# Variants of an antibody Fv against the NikR nickel-binding domain

The target was the C-terminal nickel-binding domain of the bacterial transcription factor NikR: MEERAVGVIAIIIRDRSETANLVNETLAPFADMIIGRMGLPYHERNLNLITLMVDATTDRIGALTGKIGMIEGVTVKSTLAKL

The starting binder was an antibody Fv: VH: EVQLVESGGGLVQPGGSLRLSCAASGFTLSDAAMNWVRQAPGKGLEWVGEILGSPRGVTTHYAESVKGRFTISRDDSKNSLYLQMNSLKTEDTAVYYCARLVYAVPDSEDFPQKEAPWGQGTTVTVSS VL: DIVMTQTPLSLSVTPGQPASISCKSSQSRDQSGQPTNLNWVLQKPGQSPQRLIYEVSKRDSGVPDRFSGSGSGTDFTLKISRVEAEDVGVYYCMQLGGGATFGQGTKLEIK

Co-folded model of the target and the binder:
């Protein structure tokens, strides 16, 4: 039985729309686990902010955060609750 | 007893096709990141490709050496993984493993250690 | 693409002596806010590969404590404090990111 979690994943994108586009492309395969999403282009600090609310196995959450976290200029943080 | 069992290997001529199967037991494939990895005779491990996501959002990614020739698919009702190999070349000769390759999750101390099984492999020989 | 380079490629060790295997990646494996996806995999003679170490330094279930992993950035190390006969095989480092990449492997033999 796979361990499941719900939680929030914060994605902080330093820089440009090219990086934000790559982040969005990388998120596409995970759309079914995303139960909520908010994005904010924060021009004052040259950041793009994305908040995801997720419900998935920890295997899928790890894949999402691992793939996003390898993108240069991107920070991924999460808070997960065990179900 | 988590287990992966590959089958479908054999001898095939260059330019031919072959379909490998990987049956999973003891866990559900549909939420795991599943991979094919191969090992040519006397050589090291080489990643072939991955499949991840749910039935509605399945994504595959391939090594450049097989892109366009190999296709990974999954049948969740049979808990099985497949590798369709087309336009086979002699350099595709290898033992093919299916494996669960596990990405780290944040706060990993709060979650049970995930099993990362490998199958026993199935041999593909491509020769003229 | 990420290249993982192991040294040495072959290692012959007297039983009871230590062994050390280096793995260097072409790009930093550090991930801001995320554990590092750097694993060590062992393939014993005639067997399938098996995970030994995950997240740089965490031993998989059943792995003896004489195995330890360490490193950060581009440089990672697997150490065996006292090599035993059952440790023979080929050791691969592996990264996960945009897919998986293995090092060339290091063959460990008993002298």
């Amino acid at each position: 039985m796979e361990e499941r979690a719900v939680g929030v994943i914060a994605i902080i994108i330093r820089d440009r729309s090219e990086t934000a586009n790559l982040v969005n492309e990388t998120l596409a395969p995970f759309a079914d686990m995303i139960i909520g999403r908010m994005g904010l282009p924060y021009h004052e600090r040259n950041l793009n902010l994305i908040t995801l609310m997720v419900d998935a196995t920890t295997d899928r959450i790890g894949a999402l955060t691992g793939k996003i976290g390898m993108i240069e200029g991107v920070t991924v943080k999460s808070t997960l609750a065990k179900l | 007893e988590v287990q992966l069992v590959e089958s479908g290997g054999g001898l095939v001529q260059p330019g031919g096709s072959l379909r490998l199967s990987c049956a999973a037991s003891g866990f559900t494939l549909s939420d795991a990141a599943m991979n094919w990895v191969r090992q040519a005779p006397g050589k090291g491990l080489e990643w072939v490709g991955e499949i991840l996501g749910s039935p509605r959002g399945v994504t595959t990614h391939y090594a450049e050496s097989v892109k366009g020739r190999f296709t990974i698919s999954r049948d969740d009702s049979k808990n099985s993984l497949y590798l369709q190999m087309n336009s086979l070349k002699t350099e595709d000769t290898a033992v093919y493993y299916c494996a669960r390759l596990v990405y780290a999750v944040p706060d990993s101390e709060d979650f049970p250690q995930k099993e990362a099984p490998w199958g026993q492999g199935t041999t593909v020989t491509v020769s003229s | 693409d990420i290249v993982m380079t192991q040294t040495p490629l072959s290692l012959s060790v007297t039983p009871g002596q230590p062994a050390s295997i280096s793995c260097k990646s072409s790009q930093s494996r550090d991930q801001s806010g995320q554990p590092t996806n750097l694993n060590w995999v062992l393939q014993k003679p005639g067997q399938s590969p098996q995970r030994l170490i995950y997240e740089v330094s965490k031993r998989d279930s059943g792995v003896p404590d004489r195995f330890s992993g360490s490193g950060s950035g581009t440089d990672f190390t697997l150490k065996i404090s006292r090599v035993e006969a059952e440790d023979v095989g080929v050791y691969y480092c592996m990264q996960l990111g945009g897919g998986a990449t293995f090092g060339q492997g290091t063959k460990l033999e008993i002298k």

The site spanned a helical face, including target residues Thr58 to Met70, and neighbouring strands carrying Val76, Ser78, Leu80 and Lys82. Target loops added Glu2, Pro29, Phe30 and Ile71. Below, antibody residues are marked heavy or light, and all others belong to the target. Numbering is sequential along each chain. All structures and outcomes came from model predictions rather than experiments.

## Heavy D31K

Heavy Asp31, in CDR-H1, lay against Thr57 and hydrogen-bonded to it through its backbone. Binding after D31K was predicted to be about the same. The lysine stayed against Thr57 and traded the hydrogen bond for a salt bridge to Glu2, apparently an even exchange. The starting design remained the parent.

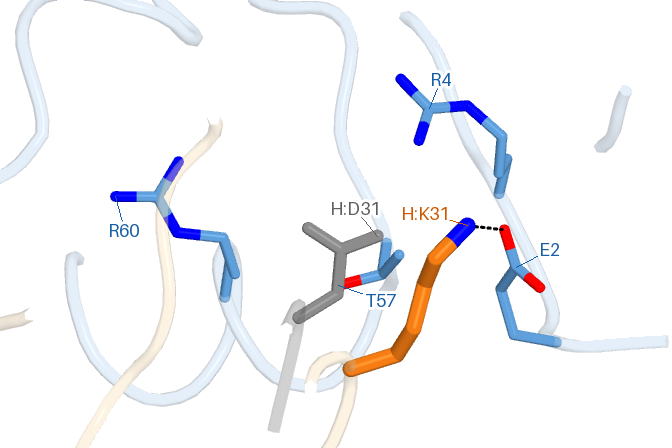
Heavy D31K, with the old side chain in gray, the new one in orange, and target Glu2, Arg4, Thr57 and Arg60 in blue. Each close-up shows one of several predicted models, with close polar atoms joined by dashes; the text follows the consensus of the predictions, so the two can differ.

## Light G98L

Light Gly98, in CDR-L3, only grazed Lys67. G98L probably improved binding, according to the model, and was carried forward. The leucine rested against Lys67 and made a backbone hydrogen bond to it. Much of a lysine side chain is hydrocarbon, which may explain why a nonpolar neighbour suited it.

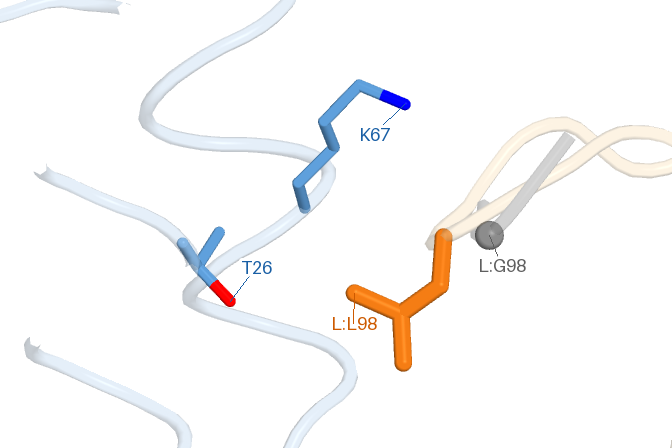
Light G98L with target Thr26 and Lys67.

## Heavy R56Y

Heavy Arg56, in CDR-H2, touched Asp32 and hydrogen-bonded to its backbone. Under R56Y, predicted affinity held steady, and the parent was retained. Tyrosine preserved the contact without the hydrogen bond, suggesting that the bond contributed little.

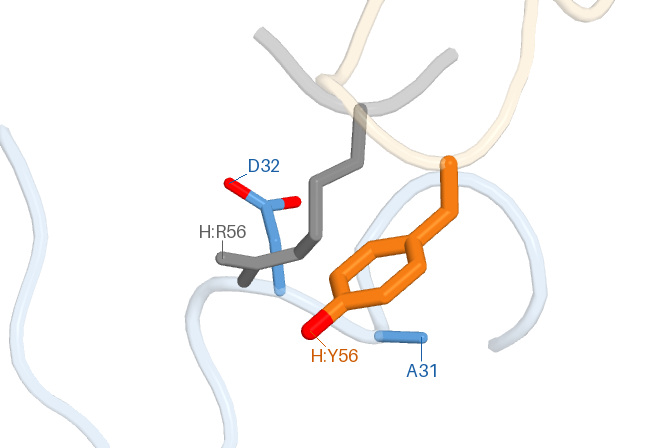
Heavy R56Y with target Ala31 and Asp32, the old binder laid onto the new pose.

## Light Q31Y

Light Gln31, in CDR-L1, lay over Gly69 and Met70. With Q31Y swapped in, the candidate was expected to bind much like the parent and was set aside. The ring covered the same two residues, seemingly adding nothing useful, while light Leu98 lost its hydrogen bond to Lys67.

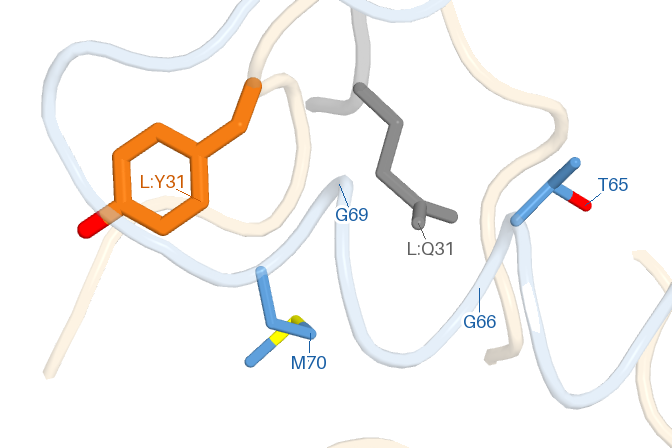
Light Q31Y with target Thr65, Gly66, Gly69 and Met70.

## Heavy L52D/Y103S

Heavy Leu52 touched Ala63, while heavy Tyr103, in CDR-H3, covered Gly62, Ala63 and Lys67 and hydrogen-bonded to the lysine. Predicted binding after L52D/Y103S was far weaker, and the parent stood. The candidate could not be placed reliably on the target, so its contacts were unknown. Substituting a charged and a small polar side chain plausibly stripped the helix of its nonpolar cover, though neither mutation was tested alone.

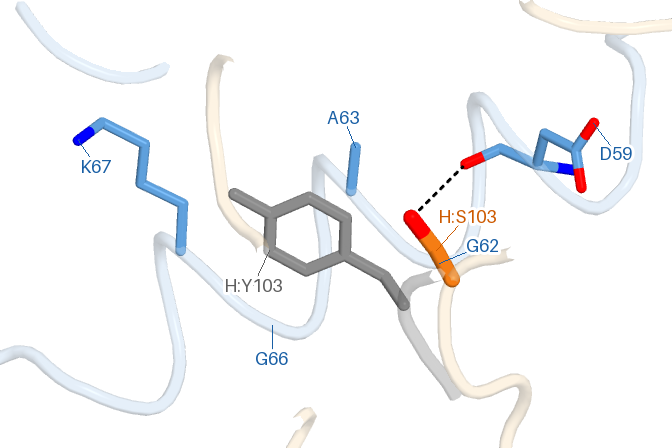
Heavy Y103S with target Asp59, Gly62, Ala63, Gly66 and Lys67.

## Heavy G53A

Heavy Gly53, in CDR-H2, scarcely reached Arg60. The calculation indicated that G53A probably improved binding, and this candidate became the parent. Alanine settled against Arg60 and formed a backbone hydrogen bond to it. Among other shifts, heavy Tyr103 gained contact with Gly66 and light Gln34 bonded to Ser78, while heavy Ser54 lost its bond to Asp32. The methyl group may have both filled a small gap and steadied the loop.

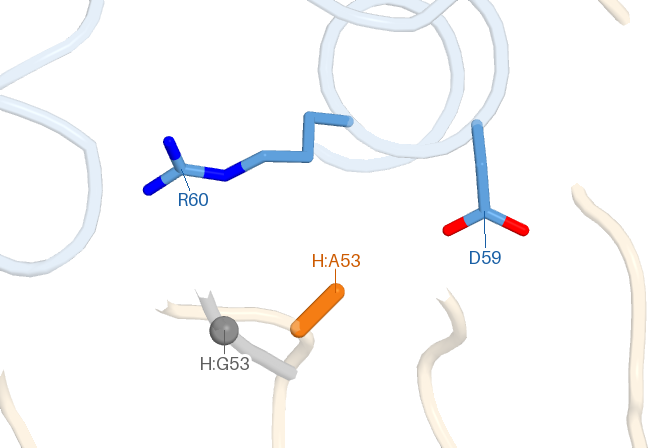
Heavy G53A with target Asp59 and Arg60.

## Heavy R56Y/D110K

In this parent, heavy Arg56 had no stable target contact, and the backbone of heavy Asp110 hydrogen-bonded to Lys82. Under R56Y/D110K, computed affinity was essentially unchanged, and the pair was not kept. The tyrosine found no lasting partner. The new lysine retained the backbone bond and added one to the backbone of Leu80, perhaps offset by hydrogen bonds lost from heavy Asp107 and light Gln31.

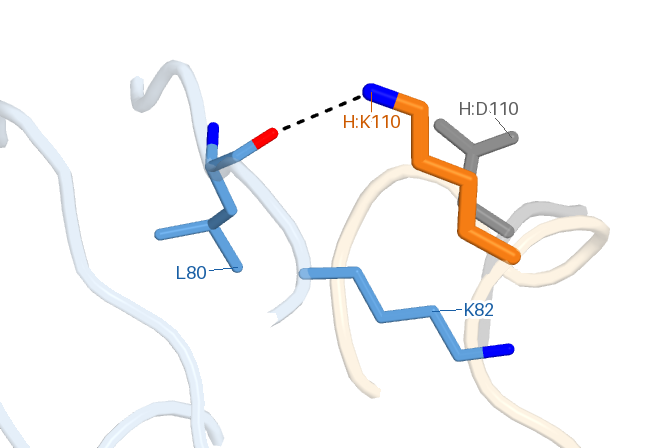
Heavy D110K with target Leu80 and Lys82.

## Heavy K114H/light Q34W

Heavy Lys114 formed a salt bridge with Glu2. Light Gln34 lay against Val76 and Lys77 and hydrogen-bonded to Ser78. With K114H/Q34W swapped in, the candidate ended up a weaker binder in the prediction and was dropped. Histidine hydrogen-bonded to Glu2, while tryptophan touched Thr65 and Val76 but made no bond to Ser78. Losing that polar link to the strand was one possible cause, although the two mutations could not be separated.

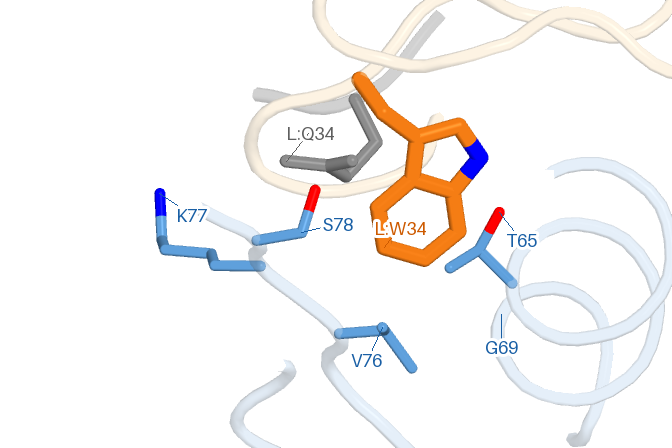
Light Q34W with target Thr65, Val76, Lys77 and Ser78.

## Heavy K114P/light R29L

Heavy Lys114 still paired with Glu2, and light Arg29 leaned on Met70. Modelled binding after K114P/R29L was stronger, and both mutations passed into the parent. Proline made no consistent target contact and leucine only brushed Met70, although light Leu98 now reached Ile71. These contacts did not readily explain the gain, which may have reflected loop shape. The salt bridge from heavy Lys114 appeared dispensable.

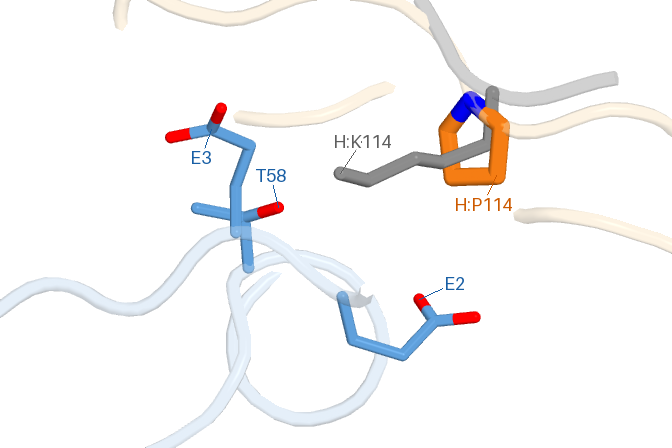
Heavy K114P with target Glu2, Glu3 and Thr58.

## Light G97F

Light Gly97, in CDR-L3, sat just within reach of Gly66, Lys67 and Met70. G97F was predicted to impair binding severely and was not adopted. The ring pressed against Gly66 and Met70, while heavy Tyr103 no longer packed against Gly66 or Lys67 and heavy Leu52 left Pro29. The added bulk probably crowded the heavy chain out of its preferred position.

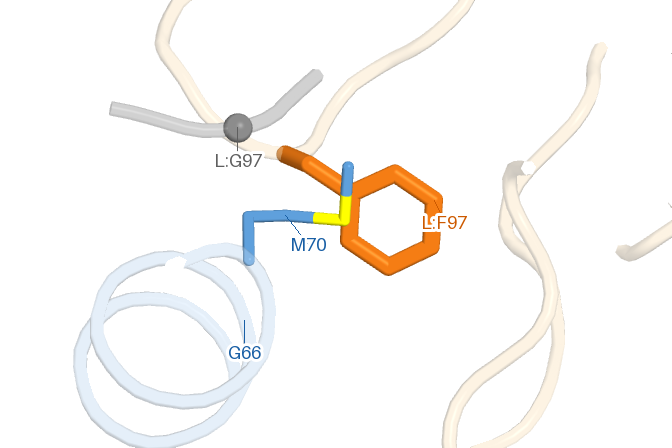
Light G97F with target Gly66 and Met70.

## Light G97L/L98D

Light Gly97 skimmed the helix, and light Leu98 lay against Lys67 and Ile71, with a backbone bond to the lysine. Under G97L/L98D, predicted affinity fell sharply, leaving the parent in place. The new leucine contacted Met70 and Lys67, and aspartate formed a salt bridge with Lys67. Yet heavy Tyr103 and heavy Leu52 lost the same contacts as under G97F. That repetition pointed to crowding at light position 97, though removing light Leu98 may also have contributed.

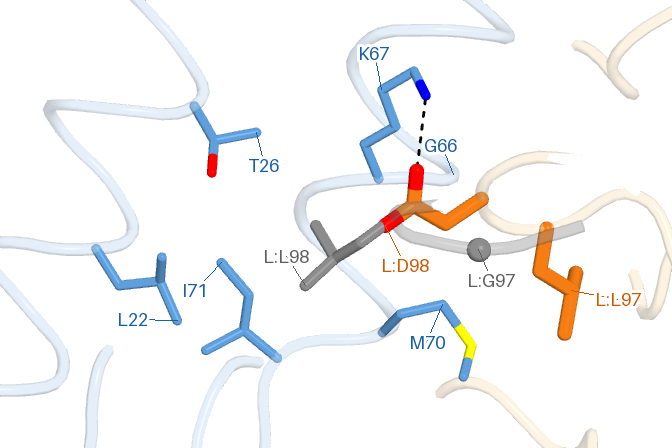
Light G97L/L98D with target Gly66, Lys67, Met70 and Ile71.

## Heavy D110K/light S32P

Heavy Asp110 and light Ser32 made backbone hydrogen bonds to Lys82 and Lys77, respectively. Swapping in D110K/S32P gave a stronger predicted binder, which became the parent. Both bonds disappeared: the new lysine rested against Lys82, and proline lightly touched Val76. The contacts offered no clear explanation. Proline may have stiffened CDR-L1, and D110K had shown no benefit in its earlier pairing, but the different backgrounds left the credit unassigned.

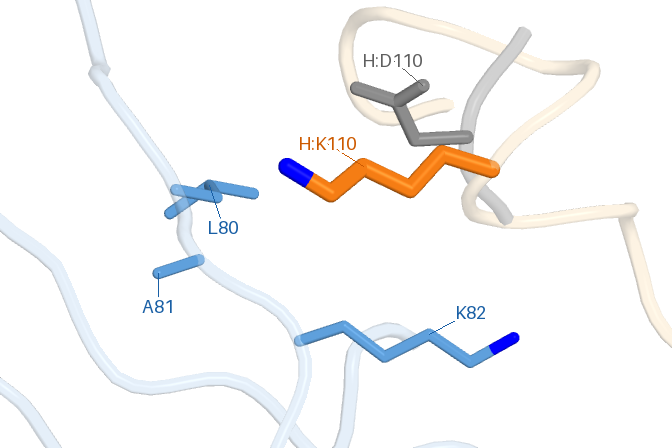
Heavy D110K with target Leu80, Ala81 and Lys82.

## Heavy P55E

Heavy Pro55, in CDR-H2, sat against Asp32. Binding after P55E was computed to be about the same, so the proline stayed. Glutamate brought its negative charge close to that of Asp32 without evident penalty, perhaps because solvent screened the repulsion.

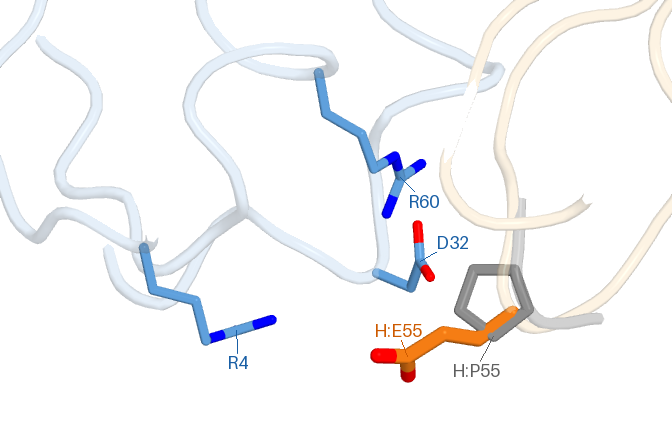
Heavy P55E with target Arg4, Asp32 and Arg60.

## Heavy R100N

Heavy Arg100, in CDR-H3, formed salt bridges with both Glu2 and Asp59. In the model, R100N greatly impaired binding, and the arginine was retained. Asparagine hardly reached Asp59, and heavy Val105 lost contact with Ile61 and Leu80. A short, neutral amide presumably could not replace a long cation that joined two acidic groups and helped position the loop.

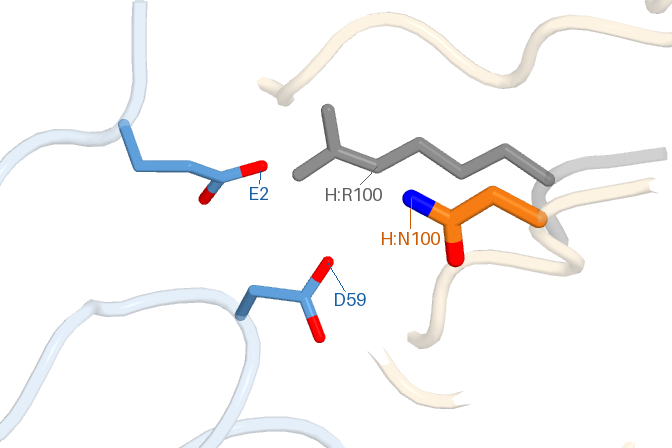
Heavy R100N with target Glu2 and Asp59.

## Heavy S54L/light Q27W

Heavy Ser54 made only glancing contact with Pro29, Asp32 and Arg60, as did light Gln27 with Met70. With S54L/Q27W in place, the candidate was expected to bind more weakly and was discarded. Leucine met Pro29 and tryptophan met Glu72, but heavy Ala53 lost its packing against Arg60, and light Gln31 left Met70. Either larger side chain may have displaced contacts worth more than those it added.

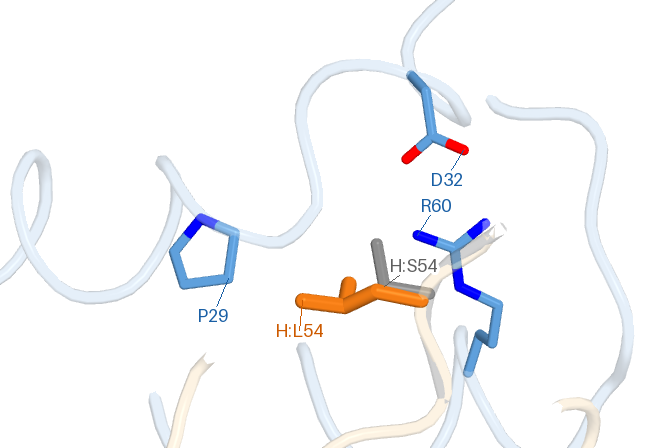
Heavy S54L with target Pro29, Asp32 and Arg60.

## Heavy G53A/D110K/K114P with light R29L/S32P/G98L

The best design overall combined these six mutations: VH: EVQLVESGGGLVQPGGSLRLSCAASGFTLSDAAMNWVRQAPGKGLEWVGEILASPRGVTTHYAESVKGRFTISRDDSKNSLYLQMNSLKTEDTAVYYCARLVYAVPDSEKFPQPEAPWGQGTTVTVSS VL: DIVMTQTPLSLSVTPGQPASISCKSSQSLDQPGQPTNLNWVLQKPGQSPQRLIYEVSKRDSGVPDRFSGSGSGTDFTLKISRVEAEDVGVYYCMQLGLGATFGQGTKLEIK

It was predicted to bind far better than the starting Fv, and its interface was modelled with confidence.

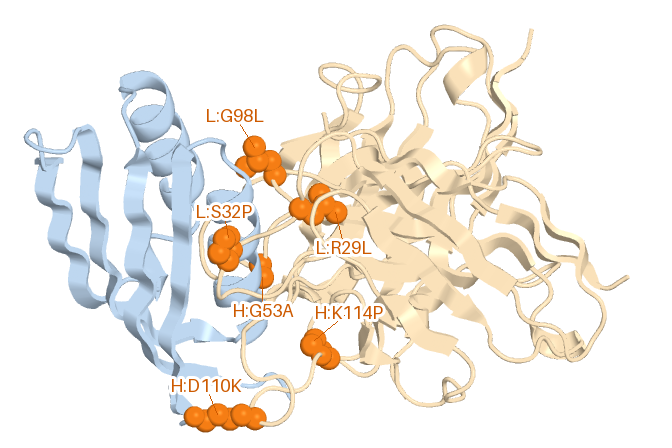
The final complex, with the target in pale blue, the binder in pale orange, and side chains that differ from the start as orange spheres.

## What the target asked of a binder

The predictions favored a long, positive side chain at heavy position 100, pairing with Glu2 and Asp59. They also favored keeping aromatic heavy Tyr103 across the helix from Gly62 to Lys67, together with nonpolar heavy Leu52 against Pro29 and Phe30. Alanine suited heavy position 53 beside Arg60, and leucine suited light position 98 beside Lys67 and Ile71.

Heavy Glu50 paired with Lys67, and heavy Val105 and heavy Phe111 covered Thr58 and Leu80, although none of these three was varied. Support for hydrogen-bonding light Gln34 near Ser78, and for prolines at heavy position 114 and light position 32, came only from paired mutations.

The changes most strongly disfavored were replacing heavy Arg100 with a short neutral residue, making heavy positions 52 and 103 small and polar together, and putting bulk in place of light Gly97. Enlarging heavy Ser54 and light Gln27 together also carried a predicted cost. Added contacts appeared to help only where the established packing on the helical face survived.